# Side-chain replacements in a nanobody against RsfS

The target is ribosomal silencing factor RsfS from an unclassified Geomicrobium.

Target sequence: MNDQPLVKLAVQAADSKNAQNIKVLHMNGISVVADYFMITHGSSVKQVHAIASEVKEQAEKNGYETKRMEGYREGRWVLIDLGDVVAHVFHEDDRLYYNLEKLWGEADQIEVGRMLA

Starting nanobody, numbered sequentially rather than by an antibody scheme: QVQLQESGGGLVQAGGSLRLSCAAAGRTSSIYSMGWFRQAPGKEREFVGTMSFVLGVTYYADSVKGRFIISRDNAKNTVYLQMNSLKPEDTAVYYCAASRRWYPRDDEYDYWGQGTQVTVSS

The predicted pose of the binder on its target:
Amino acid sequence: MNDQPLVKLAVQAADSKNAQNIKVLHMNGISVVADYFMITHGSSVKQVHAIASEVKEQAEKNGYETKRMEGYREGRWVLIDLGDVVAHVFHEDDRLYYNLEKLWGEADQIEVGRMLA
Amino acid sequence: QVQLQESGGGLVQAGGSLRLSCAAAGRTSSIYSMGWFRQAPGKEREFVGTMSFVLGVTYYADSVKGRFIISRDNAKNTVYLQMNSLKPEDTAVYYCAASRRWYPRDDEYDYWGQGTQVTVSS
Repeated sequence: MNDQPLVKLAVQAADSKNAQNIKVLHMNGISVVADYFMITHGSSVKQVHAIASEVKEQAEKNGYETKRMEGYREGRWVLIDLGDVVAHVFHEDDRLYYNLEKLWGEADQIEVGRMLA
Repeated sequence: QVQLQESGGGLVQAGGSLRLSCAAAGRTSSIYSMGWFRQAPGKEREFVGTMSFVLGVTYYADSVKGRFIISRDNAKNTVYLQMNSLKPEDTAVYYCAASRRWYPRDDEYDYWGQGTQVTVSS
């Protein structure tokens, strides 16, 4: 998505910390809190922290305010509200447990590969 | 500025069911989750379950999983706790709680009701 700089920034930040299975959902008409959800996971609490911190840091460096960050301490499901984008960084066990793509199943999934090139 | 009112408590025999309600009033626009806690005499208050309105996620304590169901009236700021297969160990005062967090931890609830007694006889 050429006109979605915050989405691209979040995806690239997560990828730089080896986040796995990065997905972007377009929440138009489904959620009132954000235009996009980015959903990804790490394999350990330490990696979840690294992914979440990097997403937050890169967004702030580029002028985006972190409006909300929940769950960082535990590192099982970290939620980062950047306004138009909400990032969800899971520990891999918890992502499978919640299956958020199924819960938000009507959302269009955005092609991520172009953002990483 | 948020008021929570529980209702629906009472006496029920083991194996029975009961439905609690919690109505939220006041400045509810920043309440993103509501849940239930309980406290038995002489014990610490414990988490029962919560619903995140924004994320659409509901989760429960292990002791009540599969027996208790949280639901919401989408037209109102009211949540319910359907309690099935009740056991004497479920006897407690049940509290409704609300949070400005999207998925609060146990110490992140901002508003509390006065509680409603549930007594399960053997």

Every structure and every effect on binding described here is computed, not measured.

## Variant 1: Leu55→Gln

Binder Leu55, in CDR2, rests against target Trp77, Leu79 and Trp104 and makes a backbone hydrogen bond to Trp104. How is glutamine expected to compare with the parent sequence, the best design so far?

Prediction: Binding is likely much impaired. The variant has no reliable bound position, which suggests that a polar amide suits this hydrophobic patch poorly.

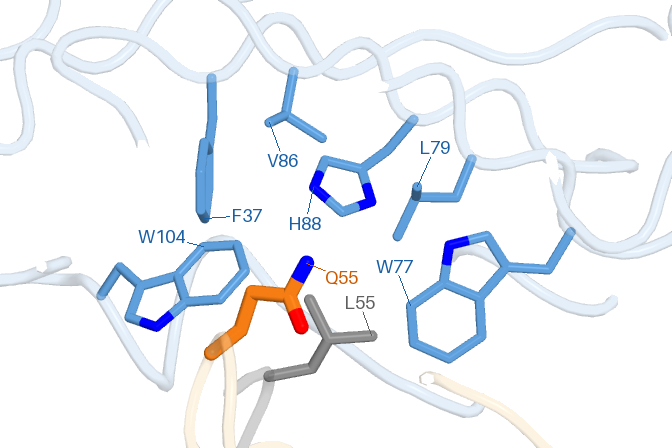
Leu55→Gln near target Trp77, Leu79 and Trp104, with the old side chain gray, the new one orange and target residues blue. Throughout, dashed lines are the polar contacts of just the one model drawn; the description keeps to bonds found in a majority of the models.

## Variant 2: Leu55→Gly and Arg105→Lys

Binder Leu55 covers that same patch, while Arg105, in CDR3, forms a salt bridge with target Glu74. Do glycine and lysine make binding tighter or looser?

Prediction: Far looser, with no dependable placement on the target. Glycine removes the hydrophobic side chain, and lysine keeps the charge but changes its reach. Either could be responsible.

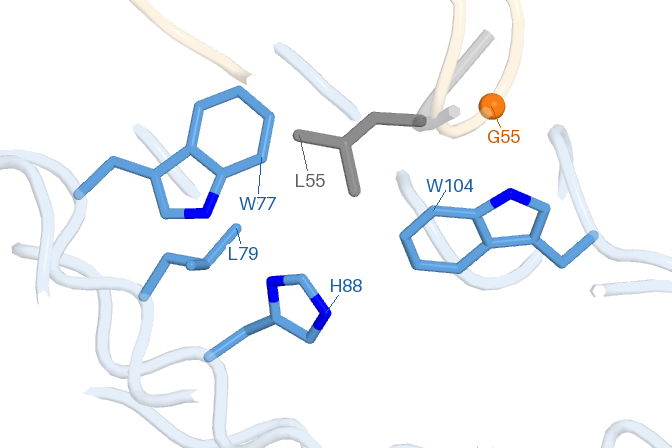
Leu55→Gly, overlaid on the parent's pose, near target Trp77, Leu79 and Trp104.

## Variant 3: Val57→Leu and Tyr103→Phe

Binder Val57, in CDR2, touches target Trp77 and Leu100. Binder Tyr103, in CDR3, also touches Trp77 and makes a backbone hydrogen bond to target Glu70. True or false: variant and parent bind about equally?

Prediction: False; the variant is expected to bind better, and both replacements carry forward. Leu57 adds target Leu103 to the earlier contacts, while Phe103 keeps those of tyrosine. Fuller hydrophobic packing may explain the gain, though neither replacement can be credited alone.

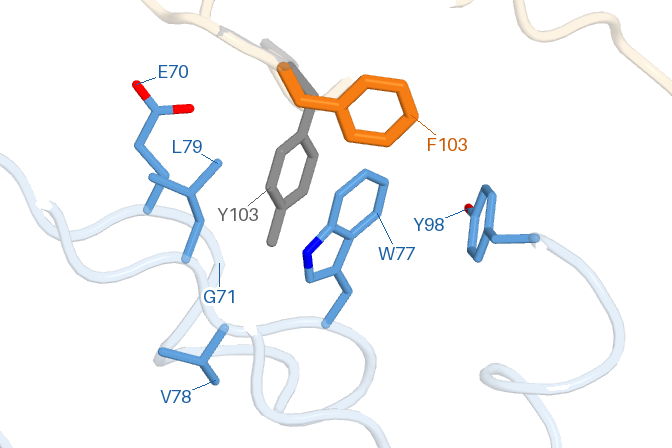
Tyr103→Phe near target Glu70, Trp77 and Tyr98.

## Variant 4: Val54→Tyr and Tyr59→Ser

In the binder's CDR2, Val54 lies against target Val33, and Tyr59 has no lasting target contact. What is the expected effect of enlarging the first and shrinking the second?

Prediction: Binding is likely impaired. Tyr54 reaches target Val32 as well as Val33, the binder shifts, and its Trp102 gains packing against target Glu70. The added contacts may come at the cost of overall fit.

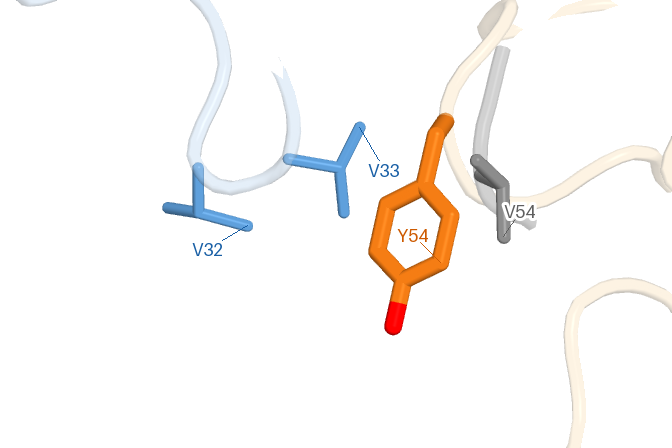
Val54→Tyr beside target Val32 and Val33.

## Variant 5: Tyr59→Met and Arg105→Trp

Binder Tyr59 has no consistent partner, whereas Arg105 pairs with target Glu74 and hydrogen-bonds to the backbone of target Trp77. Would this variant hold more tightly or more loosely?

Prediction: More loosely. Met59 meets target Tyr98, Trp105 meets target Arg76, and binder Leu55 gains target Phe37. This packing probably fails to repay the loss of arginine's polar interactions, although methionine may share the blame.

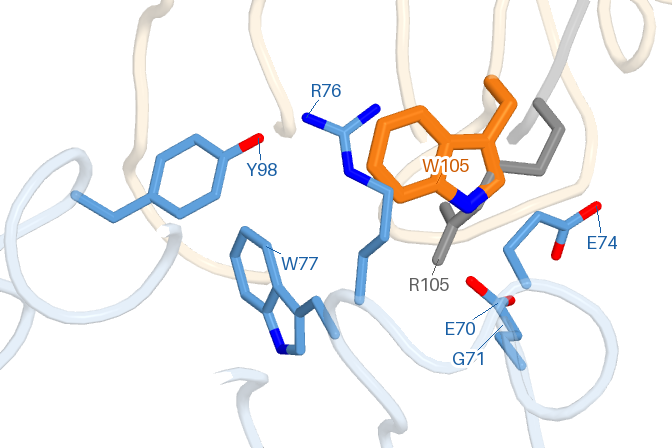
Arg105→Trp near target Glu74, Arg76 and Trp77.

## Variant 6: Leu57→Ala

Binder Leu57 sits among target Trp77, Leu100 and Leu103. True or false: alanine serves about equally well?

Prediction: False; modelled binding is worse. Ala57 only grazes target Leu103. A methyl group appears too short to bury the hydrophobic surface that leucine covers.

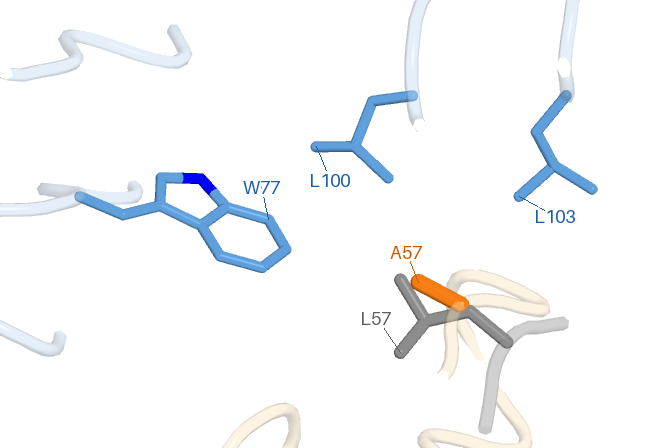
Leu57→Ala near target Trp77, Leu100 and Leu103.

## Variant 7: Arg105→Thr

Binder Arg105 engages both the charge of target Glu74 and the backbone of target Trp77. How should threonine compare with the parent sequence?

Prediction: Binding is likely much impaired, and no convincing complex emerges. This single replacement points to the importance of Arg105, presumably because a short, neutral side chain cannot reproduce its reach or its salt bridge.

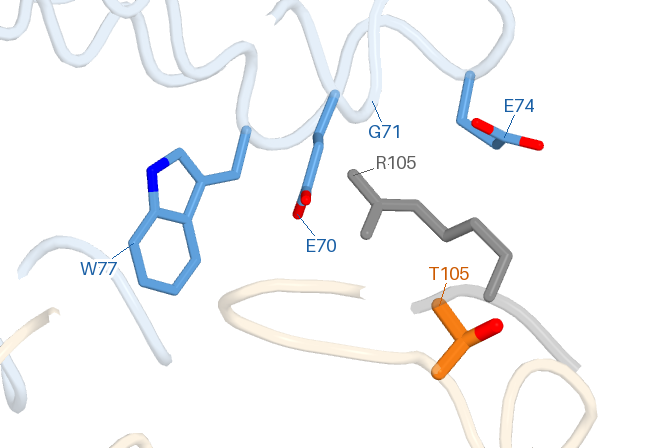
Arg105→Thr near target Glu70, Glu74 and Trp77.

## Variant 8: Arg100→Asn

Binder Arg100, in CDR3, makes a backbone hydrogen bond to target Arg68. Does asparagine tighten or loosen binding?

Prediction: It tightens computed binding, and Asn100 joins the parent sequence. The backbone bond is unchanged, so the contacts do not explain the gain. Removing a positive charge in the vicinity of target Arg68 may ease repulsion.

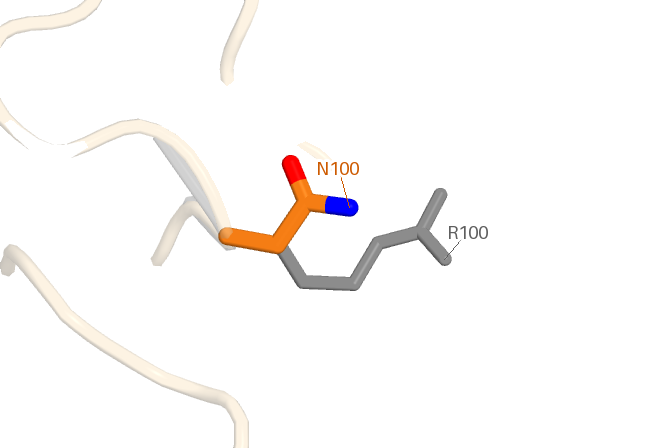
Arg100→Asn, with no target residue near enough to be drawn.

## Variant 9: Tyr59→Ala

In the updated parent sequence, binder Tyr59 leans on target Leu96. True or false: alanine leaves binding about the same?

Prediction: False; binding is expected to be far worse. Ala59 keeps no stable contact with the target, and the binder shifts. A larger side chain here may help hold the nanobody's orientation.

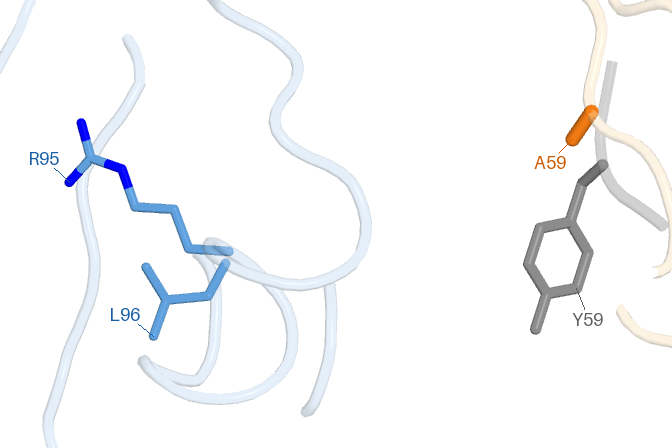
Tyr59→Ala near target Arg95 and Leu96.

## Variant 10: Tyr59→Ile and Asp107→Gly

Binder Tyr59 touches target Leu96, and Asp107, in CDR3, forms a salt bridge with target Arg73. What outcome is expected from replacing both?

Prediction: Binding is likely much improved, and both replacements carry forward. Ile59 settles against target Tyr98, while Gly107 has no lasting contact. Binder Leu55 regains its packing and backbone bond with target Trp104, Leu57 regains target Trp77, and Phe103 leaves target Leu96. Better seating of CDR2 may outweigh the lost salt bridge, but the two replacements' contributions cannot be separated.

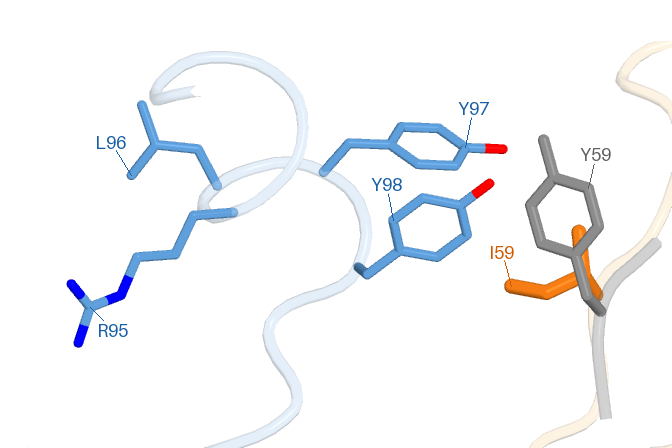
Tyr59→Ile near target Leu96, Tyr97 and Tyr98.

## Variant 11: Leu55→Arg and Arg105→Thr

Binder Leu55 contacts target Trp77, Leu79 and Trp104. Binder Arg105 now lies against target Glu74 and still bonds to the Trp77 backbone. Is this variant a tighter or looser binder?

Prediction: Far looser, with no trustworthy bound arrangement. Threonine at 105 was already damaging alone in an earlier parent. A charge in the hydrophobic patch plausibly adds a penalty, though this pair cannot show that.

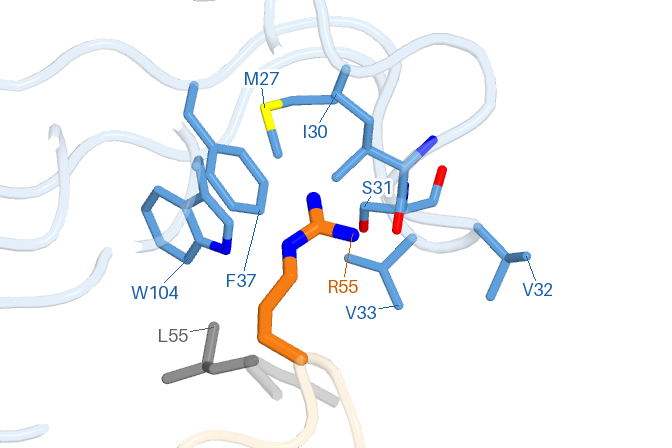
Leu55→Arg, overlaid on the parent's pose, near target Val33, Phe37 and Trp104.

## Variant 12: Leu55→Met and Arg101→Gly

Binder Leu55 fills the patch beside target Trp104, and Arg101, in CDR3, rests on target Glu70. True or false: this variant binds about as well as its parent?

Prediction: False; computed binding is far worse, and the binder's placement is uncertain. Methionine is hydrophobic but lacks leucine's branched shape, while glycine removes a side chain and may loosen CDR3. Either or both could matter.

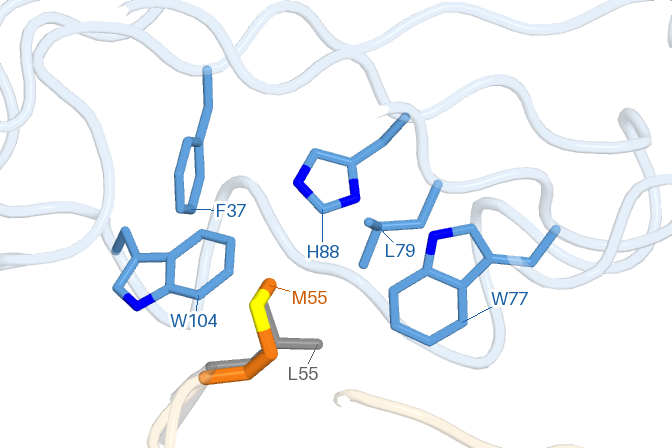
Leu55→Met near target Trp77, Leu79 and Trp104.

## Variant 13: Gly56→Leu and Trp102→Val

Binder Gly56, in CDR2, just brushes target Leu103. Binder Trp102, in CDR3, spans target Val33, Arg68, Leu79, Asp81 and Val86, with a backbone hydrogen bond to Glu70. How is this pair expected to fare?

Prediction: Binding is likely much impaired, with no well-defined complex. Valine probably cannot fill the space of the indole ring, and leucine at 56 may also crowd or strain its loop.

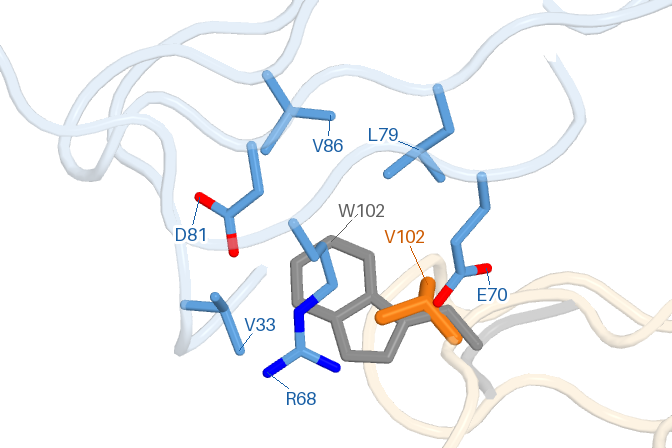
Trp102→Val near target Val33, Arg68, Leu79 and Val86.

## Variant 14: Trp102→Phe and Phe103→Tyr

Binder Trp102 occupies the site around target Leu79 and Val86, and Phe103 touches target Trp77 and Tyr98. Do these aromatic exchanges tighten or loosen binding?

Prediction: They loosen it. Both backbone bonds to target Glu70 survive, and Tyr103 adds a hydrogen bond to target Tyr98, but Phe102 no longer reaches Val86. The smaller ring may leave the site underfilled, and the new hydroxyl may carry its own cost.

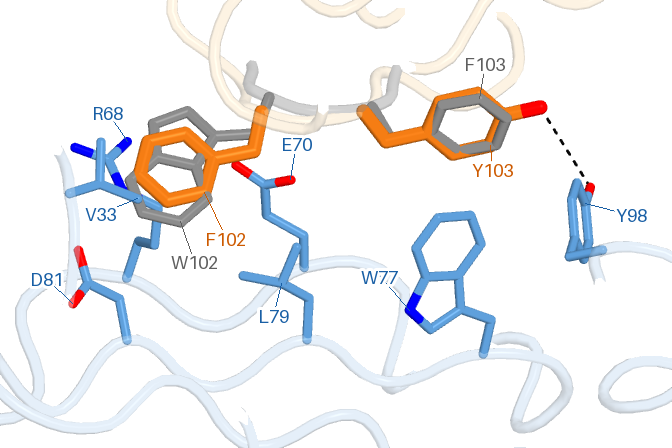
Trp102→Phe and Phe103→Tyr near target Glu70, Trp77, Leu79 and Tyr98.

## Variant 15: Gly56→Ala and Phe103→Tyr

Binder Gly56 makes only glancing contact with target Leu103, while Phe103 lies against target Trp77 and Tyr98. True or false: adding a methyl and a hydroxyl leaves binding about equal?

Prediction: False; the variant is expected to bind worse. Ala56 meets target Ile30, and Tyr103 loses Tyr98. Binder Val54, Leu57 and Asp62 gain contacts with target Ser31, Trp104 and Tyr97, respectively. However, binder Leu55 and Leu57 both leave Trp77, and Leu55 loses its packing against Trp104. This rearrangement, whichever replacement drives it, may explain the decline.

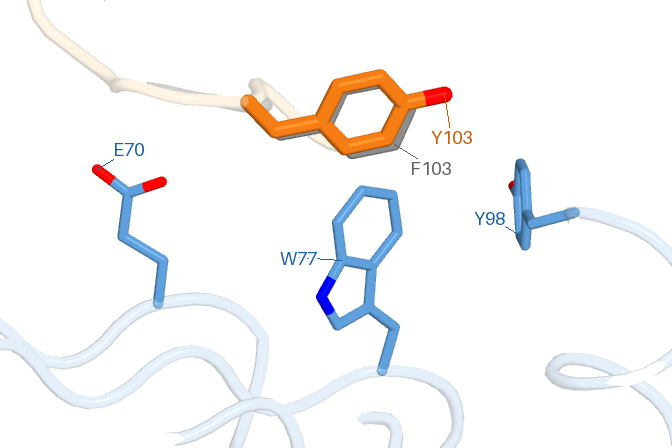
Phe103→Tyr near target Glu70, Trp77 and Tyr98.

## Variant 16: Trp102→Tyr

Binder Trp102 touches target Val33, Arg68, Leu79, Asp81 and Val86. What is the expected outcome with tyrosine here?

Prediction: Binding is likely impaired. Tyr102 gains a hydrogen bond to Asp81 but loses Val86. CDR2 also rearranges, gaining contacts such as target Ser31 and Val32 while both binder Leu55 and Leu57 leave target Trp77. The breadth of tryptophan seems more valuable than an extra polar bond.

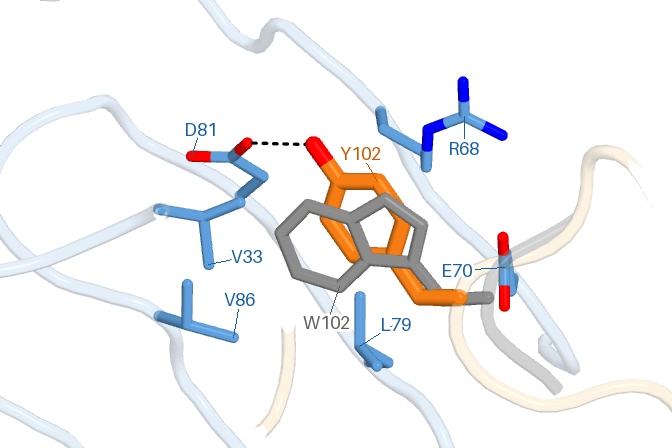
Trp102→Tyr near target Arg68, Leu79, Asp81 and Val86.

## Variant 17: Leu55→Ile and Phe103→Arg

Binder Leu55 covers target Trp77, Leu79 and Trp104, and Phe103 contacts target Trp77 and Tyr98. Would the variant bind more tightly or more loosely?

Prediction: More loosely. Ile55 retains only Trp104. Arg103 forms a salt bridge with target Glu70 and bonds to the Trp77 backbone, a bond that binder Arg105 loses. Binder Leu57 trades target Leu100 for Tyr98, which binder Ile59 no longer touches. The new interactions apparently do not make up for the disturbed hydrophobic packing.

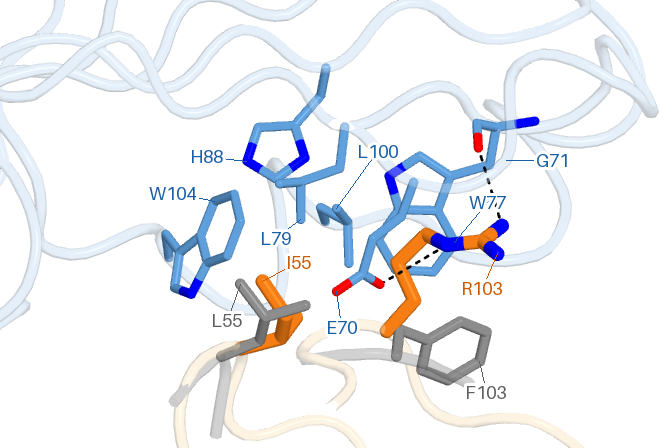
Leu55→Ile and Phe103→Arg near target Glu70, Trp77, Leu79 and Trp104.

## Variant 18: Leu57→Tyr

Binder Leu57 nestles against target Trp77, Leu100 and Leu103. True or false: tyrosine gives about equal binding?

Prediction: False; modelled binding is far worse. Tyr57 keeps both leucine contacts, touches target Tyr98 and hydrogen-bonds to its backbone, but loses Trp77. Together with the alanine result, this suggests a site suited to a medium-sized aliphatic side chain.

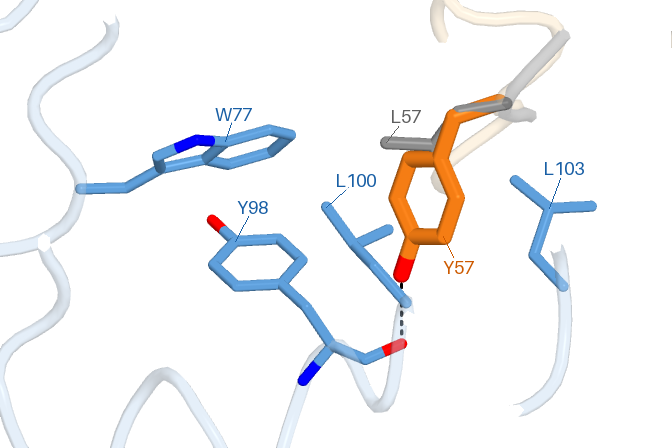
Leu57→Tyr near target Trp77, Tyr98, Leu100 and Leu103.

## Val57→Leu, Tyr59→Ile, Arg100→Asn, Tyr103→Phe and Asp107→Gly together

The best design overall is variant 10, which carries these five replacements. It is predicted to bind far better than the starting nanobody, with a confidently modelled interface.

Final sequence: QVQLQESGGGLVQAGGSLRLSCAAAGRTSSIYSMGWFRQAPGKEREFVGTMSFVLGLTIYADSVKGRFIISRDNAKNTVYLQMNSLKPEDTAVYYCAASNRWFPRDGEYDYWGQGTQVTVSS

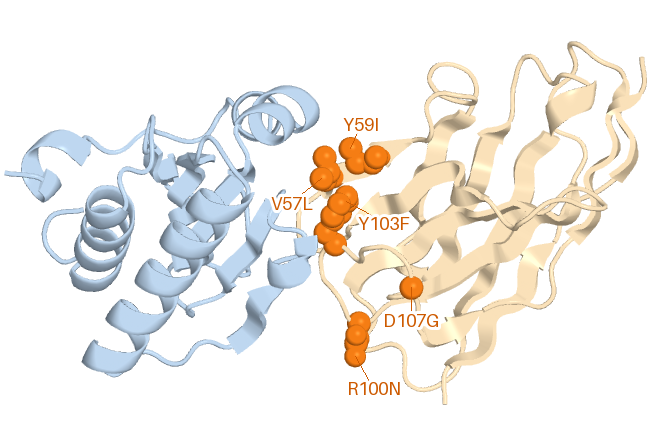
The whole final complex, with the target pale blue, the binder pale orange and side chains that differ from the start as orange spheres.

## What this target wants from a binder

In CDR2, the predictions favor leucines at binder positions 55 and 57, covering the hydrophobic surface of target Trp77, Leu79, Leu100, Leu103 and Trp104. They also favor Ile59 against target Tyr98, although its benefit appears only together with Gly107.

In CDR3, they favor tryptophan at 102, whose broad ring reaches target Val86, and phenylalanine at 103 against target Trp77 and Tyr98, though position 103 is never varied alone. Both make backbone hydrogen bonds to target Glu70. Position 105 calls for a long, positive arginine near target Glu74, whereas neutral asparagine is preferred to arginine at 100.

The predictions argue against polar residues at 55, alanine at 57 or 59, tyrosine at 57, and anything smaller than tryptophan at 102. Keeping Val54, Gly56 and Arg101 looks prudent, though that evidence comes only from paired replacements. Above all, they favor preserving the packing around target Trp77 over adding hydrogen bonds or salt bridges that disturb it.